# Exploring a minibinder interface on a Spirosoma receiver protein

The target, a response regulator receiver protein from Spirosoma, posed a mixed chemical problem. Its site offered an exposed strand edge, whose backbone could accept a partner strand, between helices bearing oily, aromatic and charged side chains. A 90-residue minibinder had to accommodate all of these at once. Nothing here was measured: the structures were computed, and every binding outcome was inferred from them.

Target sequence: MAKLPGTRRRKVPRIPILVIEDNADHWLIIRSALSQCFPEVEPLWMNNTSQVINHLNTCVSTEKELPRLILTDLYLPRREDGFLLLESLKNHVVFRQLPVVVLSNSEDRKDIEQAYTFSIASYIVKPVSYHQWLNCFYTFRRYWLEAVTLPIHSY

Starting binder: MENYLEIRILEKEGDRAKFELVAEIDGIEFYIEFWLDEDGNLEIEYDNSEGKREVEANPKYGYLKIVFYDKDGDPLTMYFNIKNLLKMKQ

The two are predicted to dock like this:
């Protein structure tokens, strides 16, 4: 959408986040809900886990800002893919500091408990309606800003 | 705004904090005050919620589970890291 001529706008850098989601329809829902509820973020979509570590390494090697948050499903498409990602992030000296939020259809207690062995910031059960996705992200925005991504929290 | 949820610290007392949880989901209002420490000891002090909700701590895995039920009875389920909650500004 083209901007009006002569309008002076303050450009505020948006907060980079990664969204790891193999279901394209869920990505579109997530993108739409984030755009409405959390316009401060700039999401980058990855549809598989193999891209994630390479992307993060590229951020370091090119001096680009690391994502402030990683929002990821567990079944990507298999459960093992998601947990291998969590393990890879936790075992990396730099990337283990990146807060991780799991957003998954799984309500299995074993999945939730295992995810928390990697000290994730939050686990969110994927809602059934777009209205609930908005509720989820409004809630999540406040928790992120106050507890997870604030400068004091990073240290 | 028609829906929201807010968690904040009302008081700190030694190694625990008292939280205020305020929510409105589909016009249903929820209000809970609870104490929580990093060992996962949870004490609900006051609950004036209009709808069905669940609040449960798991000390072994270090999370606080919160469920709110909407007007259709569908759950909105979230798990929060207790250590992160205790770091919130009073």
């Amino acid at each position: 959408m083209a901007k009006l001529p002569g309008t002076r706008r303050r450009k505020v850098p948006r907060i980079p986040i990664l969204v790891i989601e193999d279901n394209a329809d869920h990505w579109l829902i997530i993108r739409s809900a984030l755009s409405q509820c959390f316009p401060e973020v700039e999401p980058l979509w990855m549809n598989n886990t193999s891209q994630v570590i390479n992307h993060l390494n590229t951020c370091v090697s090119t001096e680009k800002e690391l994502p402030r948050l990683i929002l990821t499903d567990l079944y990507l498409p298999r459960r093992e893919d998601g947990f291998l990602l969590l393990e890879s992030l936790k075992n990396h000296v730099v990337f283990r500091q990146l807060p991780v939020v799991v957003l998954s259809n799984s309500e299995d207690r074993k999945d939730i408990e295992q995810a928390y062995t990697f000290s994730i910031a939050s686990y969110i059960v994927k809602p059934v309606s777009y209205h609930q996705w908005l509720n989820c992200f409004y809630t999540f925005r406040r928790y992120w800003l106050e507890a997870v991504t604030l400068p004091i929290h990073s240290y | 705004m028609e829906n929201y949820l807010e968690i904040r610290i009302l008081e700190k007392e030694g190694d625990r904090a008292k939280f205020e949880l305020v929510a409105e989901i589909d016009g249903i209002e929820f209000y809970i005050e609870f104490w929580l420490d990093e060992d996962g000891n949870l004490e609900i002090e006051y609950d004036n919620s209009e709808g069905k909700r669940e609040v449960e701590a798991n000390p072994k895995y270090g999370y606080l589970k919160i469920v709110f039920y909407d007007k259709d009875g569908d759950p909105l389920t979230m798990y929060f890291n207790i250590k992160n909650l205790l770091k919130m500004k009073q």

A script chose the edits, applying each step to the best design so far. Edited residues always belong to the binder.

## 1. Y79->R

Y79, on the binder's pairing strand, lay against target I112, Y116 and Y123, and its backbone hydrogen-bonded to Y116, S122 and Y123. The binder with Y79->R was predicted to underperform the starting design by far. No reliable complex emerged, plausibly because a charged, flexible side chain suited this hydrophobic patch poorly.

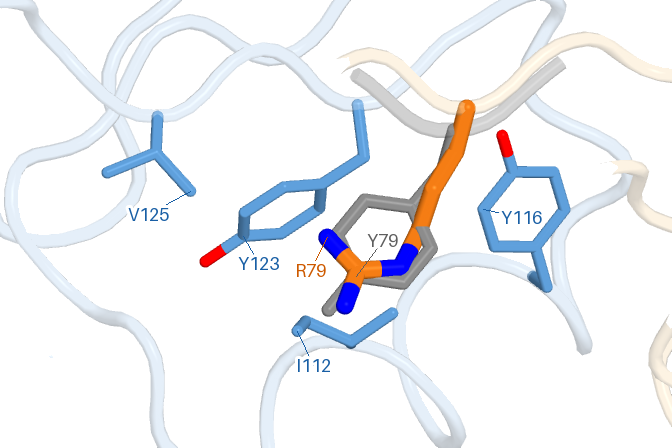
Y79->R beside target I112, Y116, Y123 and V125, with the old side chain gray, the new one orange and target residues blue. In every panel, a dashed line is a polar contact in that particular model; the discussion ignores those that don't recur across predictions.

## 2. M1->L and N81->V

M1 had no lasting target contact, while N81 hydrogen-bonded to target I120, A121 and Y143. Together, the edits were expected to weaken binding greatly. The binder's placement became uncertain. Valine cannot make asparagine's side-chain bond to the I120 backbone, a likely cost, although neither edit was tried alone.

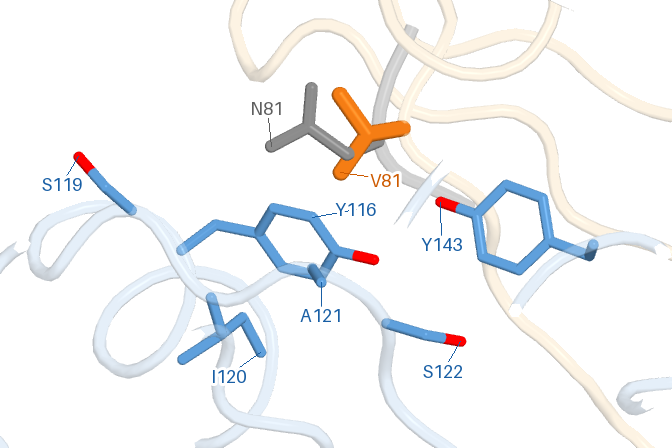
N81->V near target Y116, I120, A121 and Y143.

## 3. Y63->F

Binder Y63, on a neighboring strand, rested against target I112 and Y116. Against the best design so far, Y63->F was predicted to leave binding essentially unchanged. Phenylalanine kept both contacts, suggesting that the hydroxyl contributed little. Y63 stayed.

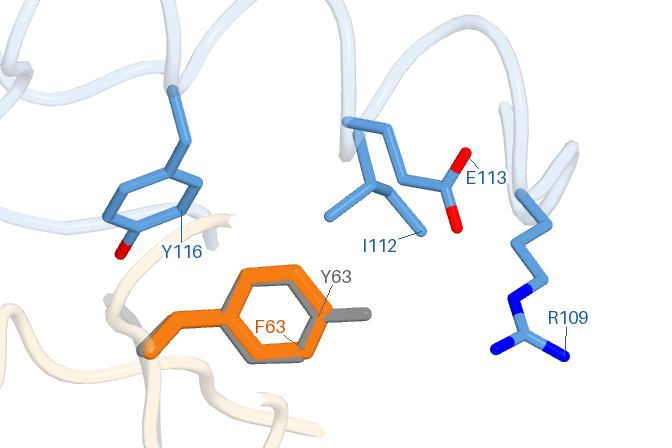
Y63->F beside target R109, I112, E113 and Y116.

## 4. Y63->W

Y63->W put a larger ring in place of the tyrosine touching target I112 and Y116. The resulting binder showed no real change in predicted affinity. Tryptophan retained only the Y116 contact, so the position seemed tolerant of different aromatic rings. The edit was not adopted.

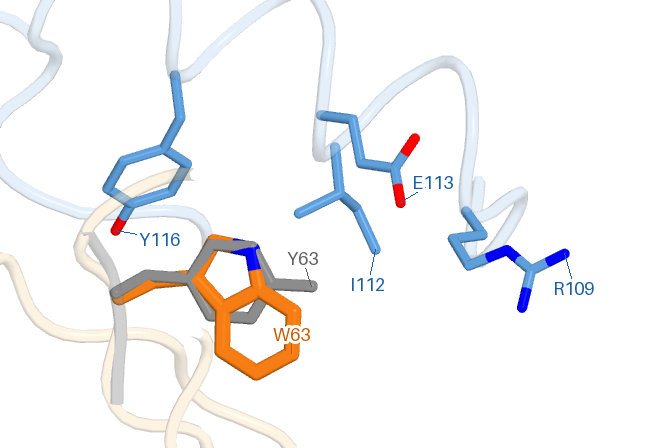
Y63->W beside target R109, I112, E113 and Y116.

## 5. Y79->W

Here tryptophan replaced the tyrosine lying on target I112, Y116 and Y123. This binder was predicted to underperform the best design so far. W79 additionally reached target V125 but lost the backbone bond to S122. The bulkier ring may have disturbed the strand's fit.

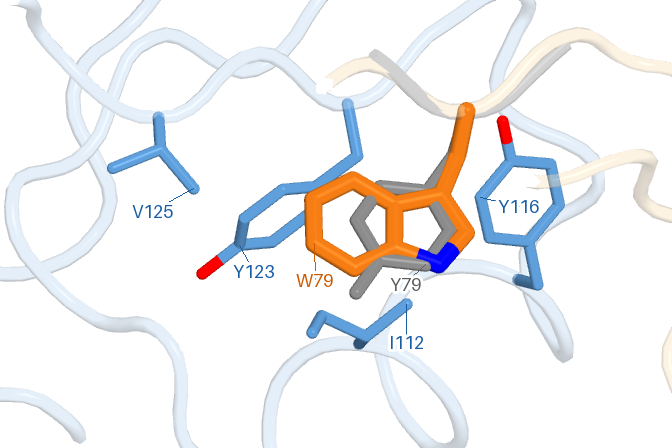
Y79->W among target I112, Y116, Y123 and V125.

## 6. M78->K

M78, also on the pairing strand, touched target T139. M78->K was expected to weaken binding severely. No dependable bound arrangement was found. Lysine is about as long as methionine, but its positive tip was probably costly to bury in these largely nonpolar surroundings.

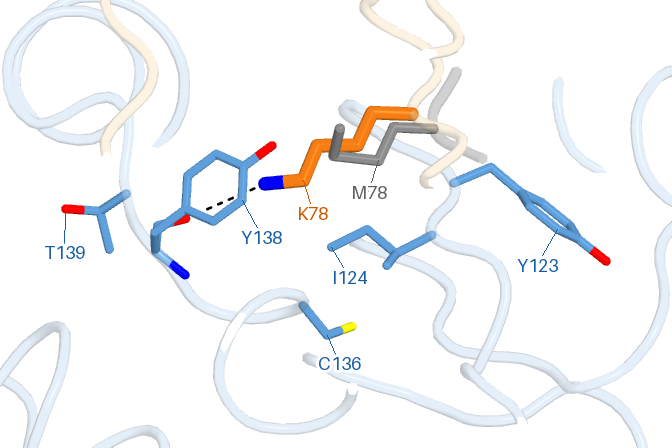
M78->K near target Y123, I124, C136 and T139.

## 7. E6->R and L76->R

Binder E6 formed a salt bridge with target R142, and binder L76 sat against target C136. The two arginines were predicted to make a far poorer binder than the best design so far. The complex could not be modelled with confidence. R6 might have repelled R142, and R76 put charge into a nonpolar contact, but their effects could not be separated.

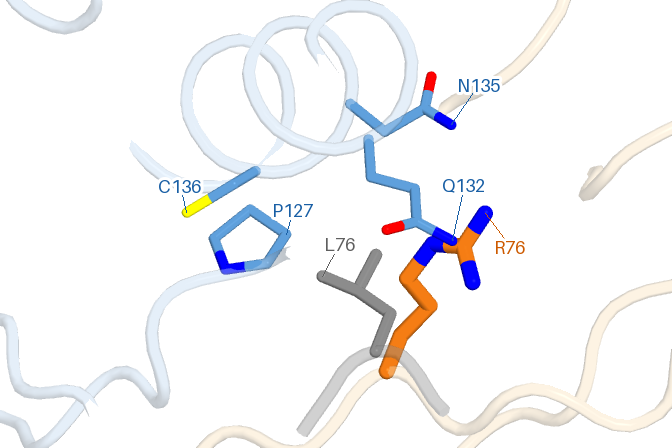
L76->R near target P127, Q132, N135 and C136.

## 8. Y61->H

From a binder loop, Y61 leaned on target E113 and T117. Compared with the best design so far, the binder carrying Y61->H showed a loss of predicted affinity. Histidine touched only E113, and binder N3 lost its hydrogen bond to target H131. The smaller ring probably covered this helix less well.

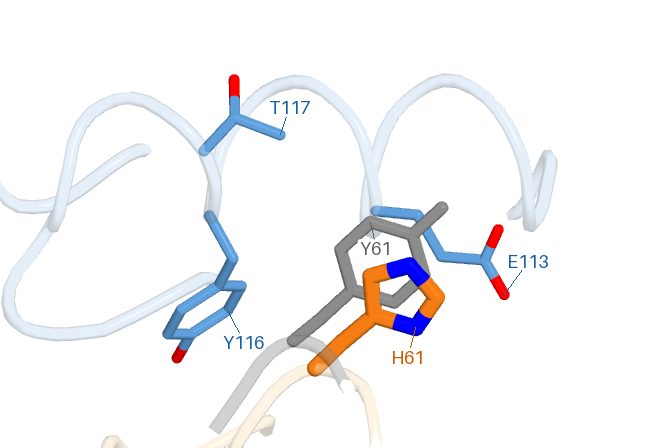
Y61->H beside target E113, Y116 and T117.

## 9. M78->D and Y79->N

These edits made two adjacent residues polar: M78, which touched target T139, and Y79, which lay on target I112, Y116 and Y123. The binder was predicted to underperform the best design so far. D78 hydrogen-bonded to target S122 and N79 to the Y123 backbone, but their packing against T139 and Y116, respectively, disappeared. The new polar bonds apparently did not repay the lost nonpolar contact.

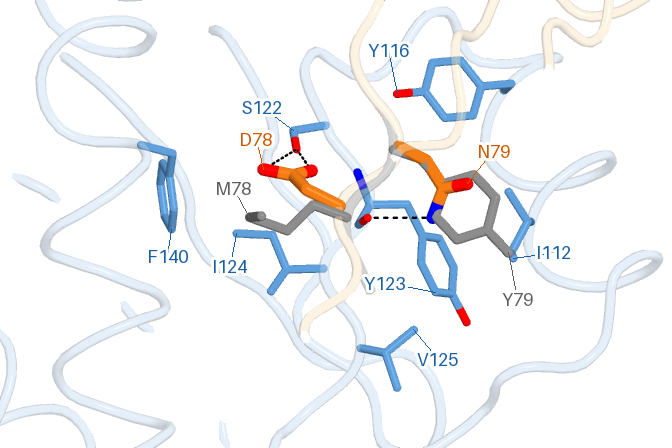
M78->D and Y79->N near target I112, Y116, S122, Y123 and F140.

## 10. N3->S

N3, in the binder's N-terminal loop, hydrogen-bonded to target H131 and N135. N3->S was expected to improve binding, and was carried forward. Serine kept only the N135 interaction, but binder D26 gained contacts with H131 and N135, and binder Y4 met target R142. Binder N81 and N84 each lost an interaction with target Y143. The shorter side chain may have let its neighbors settle closer to the helix.

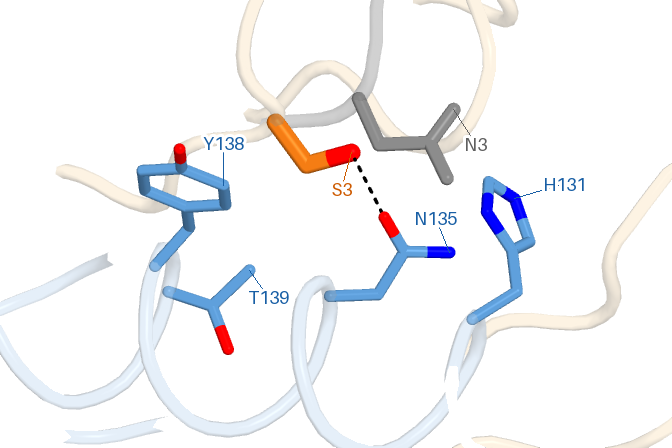
N3->S beside target H131, N135, Y138 and T139.

## 11. E24->N and I66->A

Neither of these strand residues was in sustained contact with the target. Against the best design so far, the pair was predicted to yield a better binder, and both edits were kept. The new residues also stayed off the target. Elsewhere, binder E6 and L76 gained packing against target R142 and T139, respectively, while M78 lost contact with target C136. An adjustment within the binder's fold was possible, but the contacts gave no clear explanation.

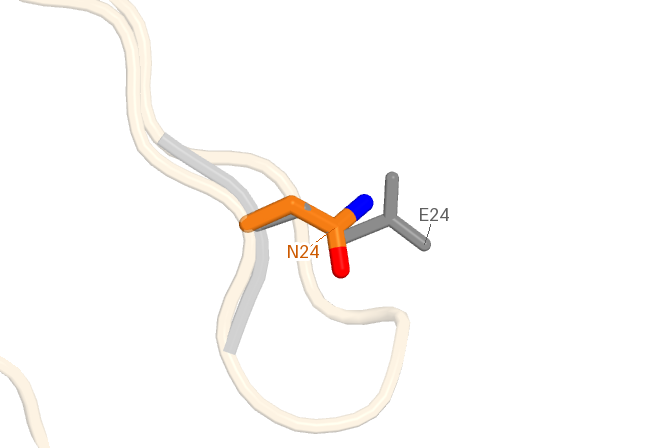
E24->N, with no target residue near enough to be drawn.

## 12. F68->M

F68 was another binder strand residue without a persistent target contact. With F68->M, predicted affinity fell below that of the best design so far. Methionine made no steady contact either, but binder L76 lost its packing against target T139. The ring may have supported the interface from behind.

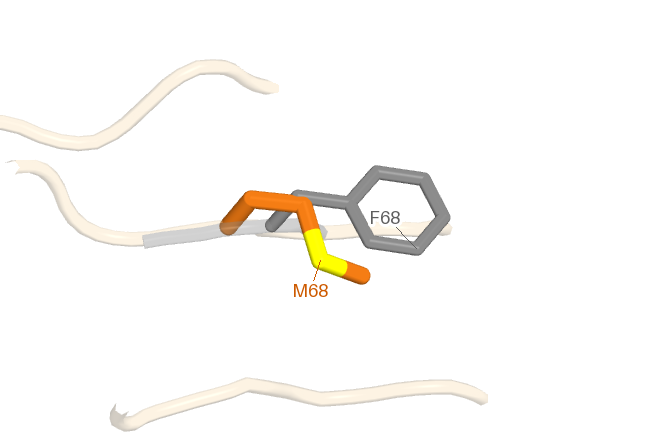
F68->M, with no target residue near enough to be drawn.

## 13. M78->I and Y79->F

By now M78 rested on target F140, while Y79 still lay on target I112, Y116 and Y123. The binder with both edits was predicted to underperform the best design so far. F79 preserved tyrosine's contacts, whereas I78 only grazed the target, and binder L76 lost contact with target T139. Branched isoleucine perhaps lacked methionine's reach, though the missing hydroxyl could also have mattered.

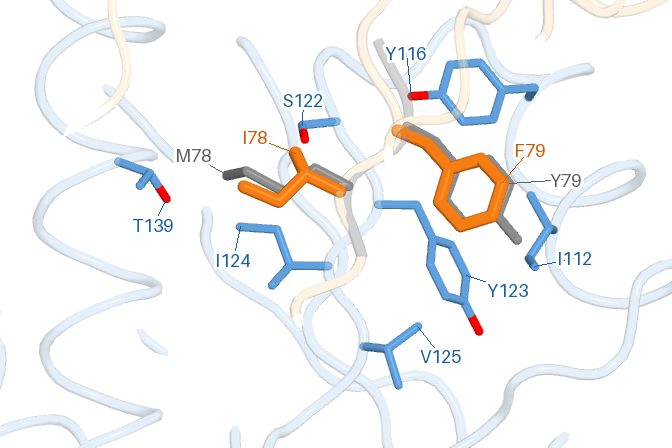
M78->I and Y79->F near target I112, Y116, Y123, I124 and T139.

## 14. E6->S

Binder E6 paired with target R142 but also sat near the negatively charged target E146. E6->S was expected to improve binding, and joined the retained edits. Serine gave up the salt bridge and hydrogen-bonded to E146. Relieving the repulsion and adding that bond probably outweighed the lost charge pair.

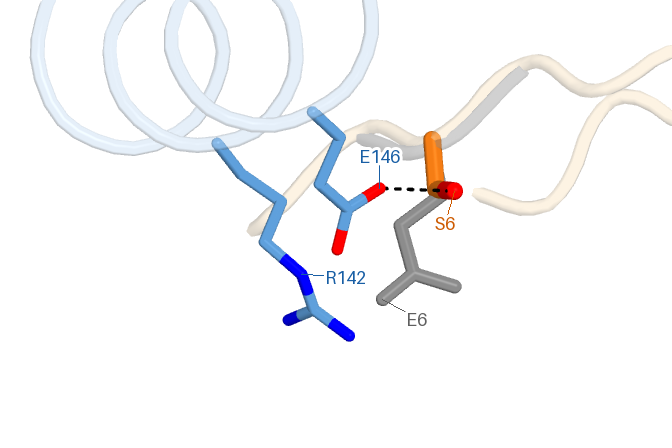
E6->S beside target R142 and E146.

## 15. L76->F

L76, on the pairing strand, touched target C136 and T139. Against the best design so far, L76->F was predicted to leave a much poorer binder. Phenylalanine kept both contacts, but the backbone bond between binder T77 and target V125 vanished, as did the packing of M78 on target I124 and L85 on target Y143. The larger ring likely pried the strands apart.

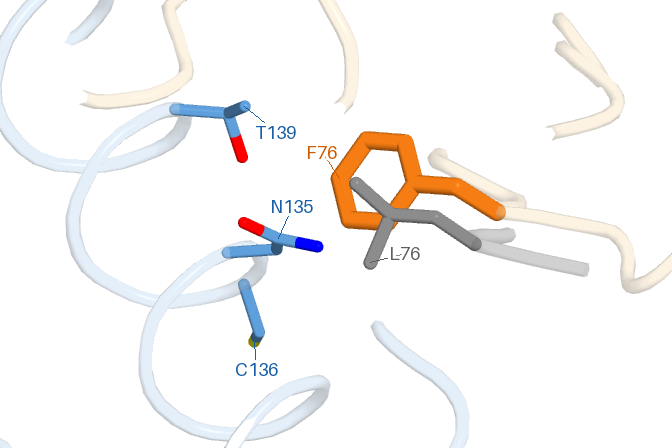
L76->F beside target N135, C136 and T139.

## 16. Y79->W

Tryptophan again replaced the tyrosine on target I112, Y116 and Y123, this time in the updated binder. Compared with the best design so far, it showed a large loss of predicted affinity. W79 kept tyrosine's contacts and reached target V125, while binder T77 lost both its packing and its backbone bond to V125. As in step 5, extra bulk seemed to come at the expense of backbone bonding.

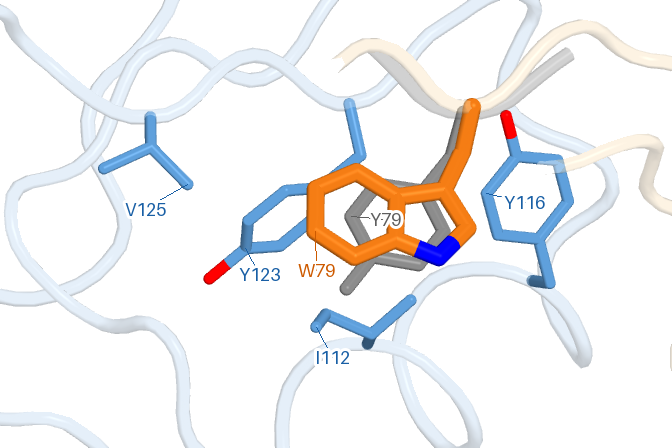
Y79->W in the updated binder, among target I112, Y116, Y123 and V125.

## The resulting design

The overall best came from step 14 and carried N3->S, E6->S, E24->N and I66->A. It was predicted to bind far better than the starting design, with a confidently modelled interface.

Final binder: MESYLSIRILEKEGDRAKFELVANIDGIEFYIEFWLDEDGNLEIEYDNSEGKREVEANPKYGYLKAVFYDKDGDPLTMYFNIKNLLKMKQ

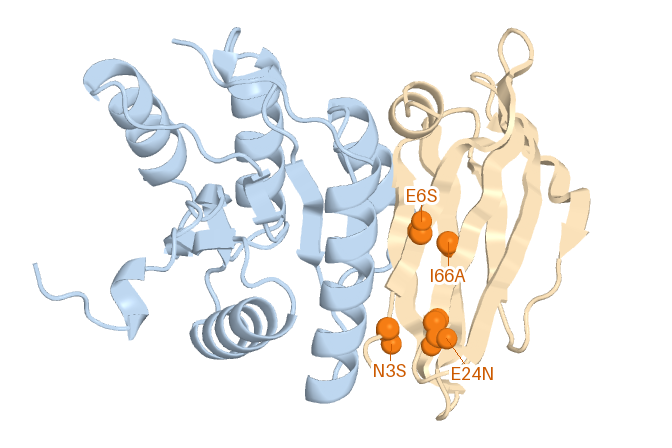
The final complex, with the target pale blue, the binder pale orange and the side chains that differ from the start as orange spheres.

## What this target wants

The predictions favored an intact pairing strand, with binder T77, Y79 and N81 backbone-bonded to target V125, Y123 and A121. Along it, they preferred leucine at 76 against target C136 and T139, methionine at 78 against I124 and F140, and tyrosine at 79 against I112, Y116 and Y123. Asparagine at 81 appeared worth keeping for its bond to the target I120 backbone. Every variant that put charge or extra bulk at 76, 78 or 79 had poorer predicted binding.

Around this core, the models favored tyrosine over histidine at binder position 61 and accepted any of three aromatic rings at 63. Small, neutral hydrogen-bonding side chains suited positions 3 and 6, facing target N135 and E146, and an acid beside E146 looked best avoided. Away from the interface, the predictions supported keeping F68 and adopting N24 and A66 together.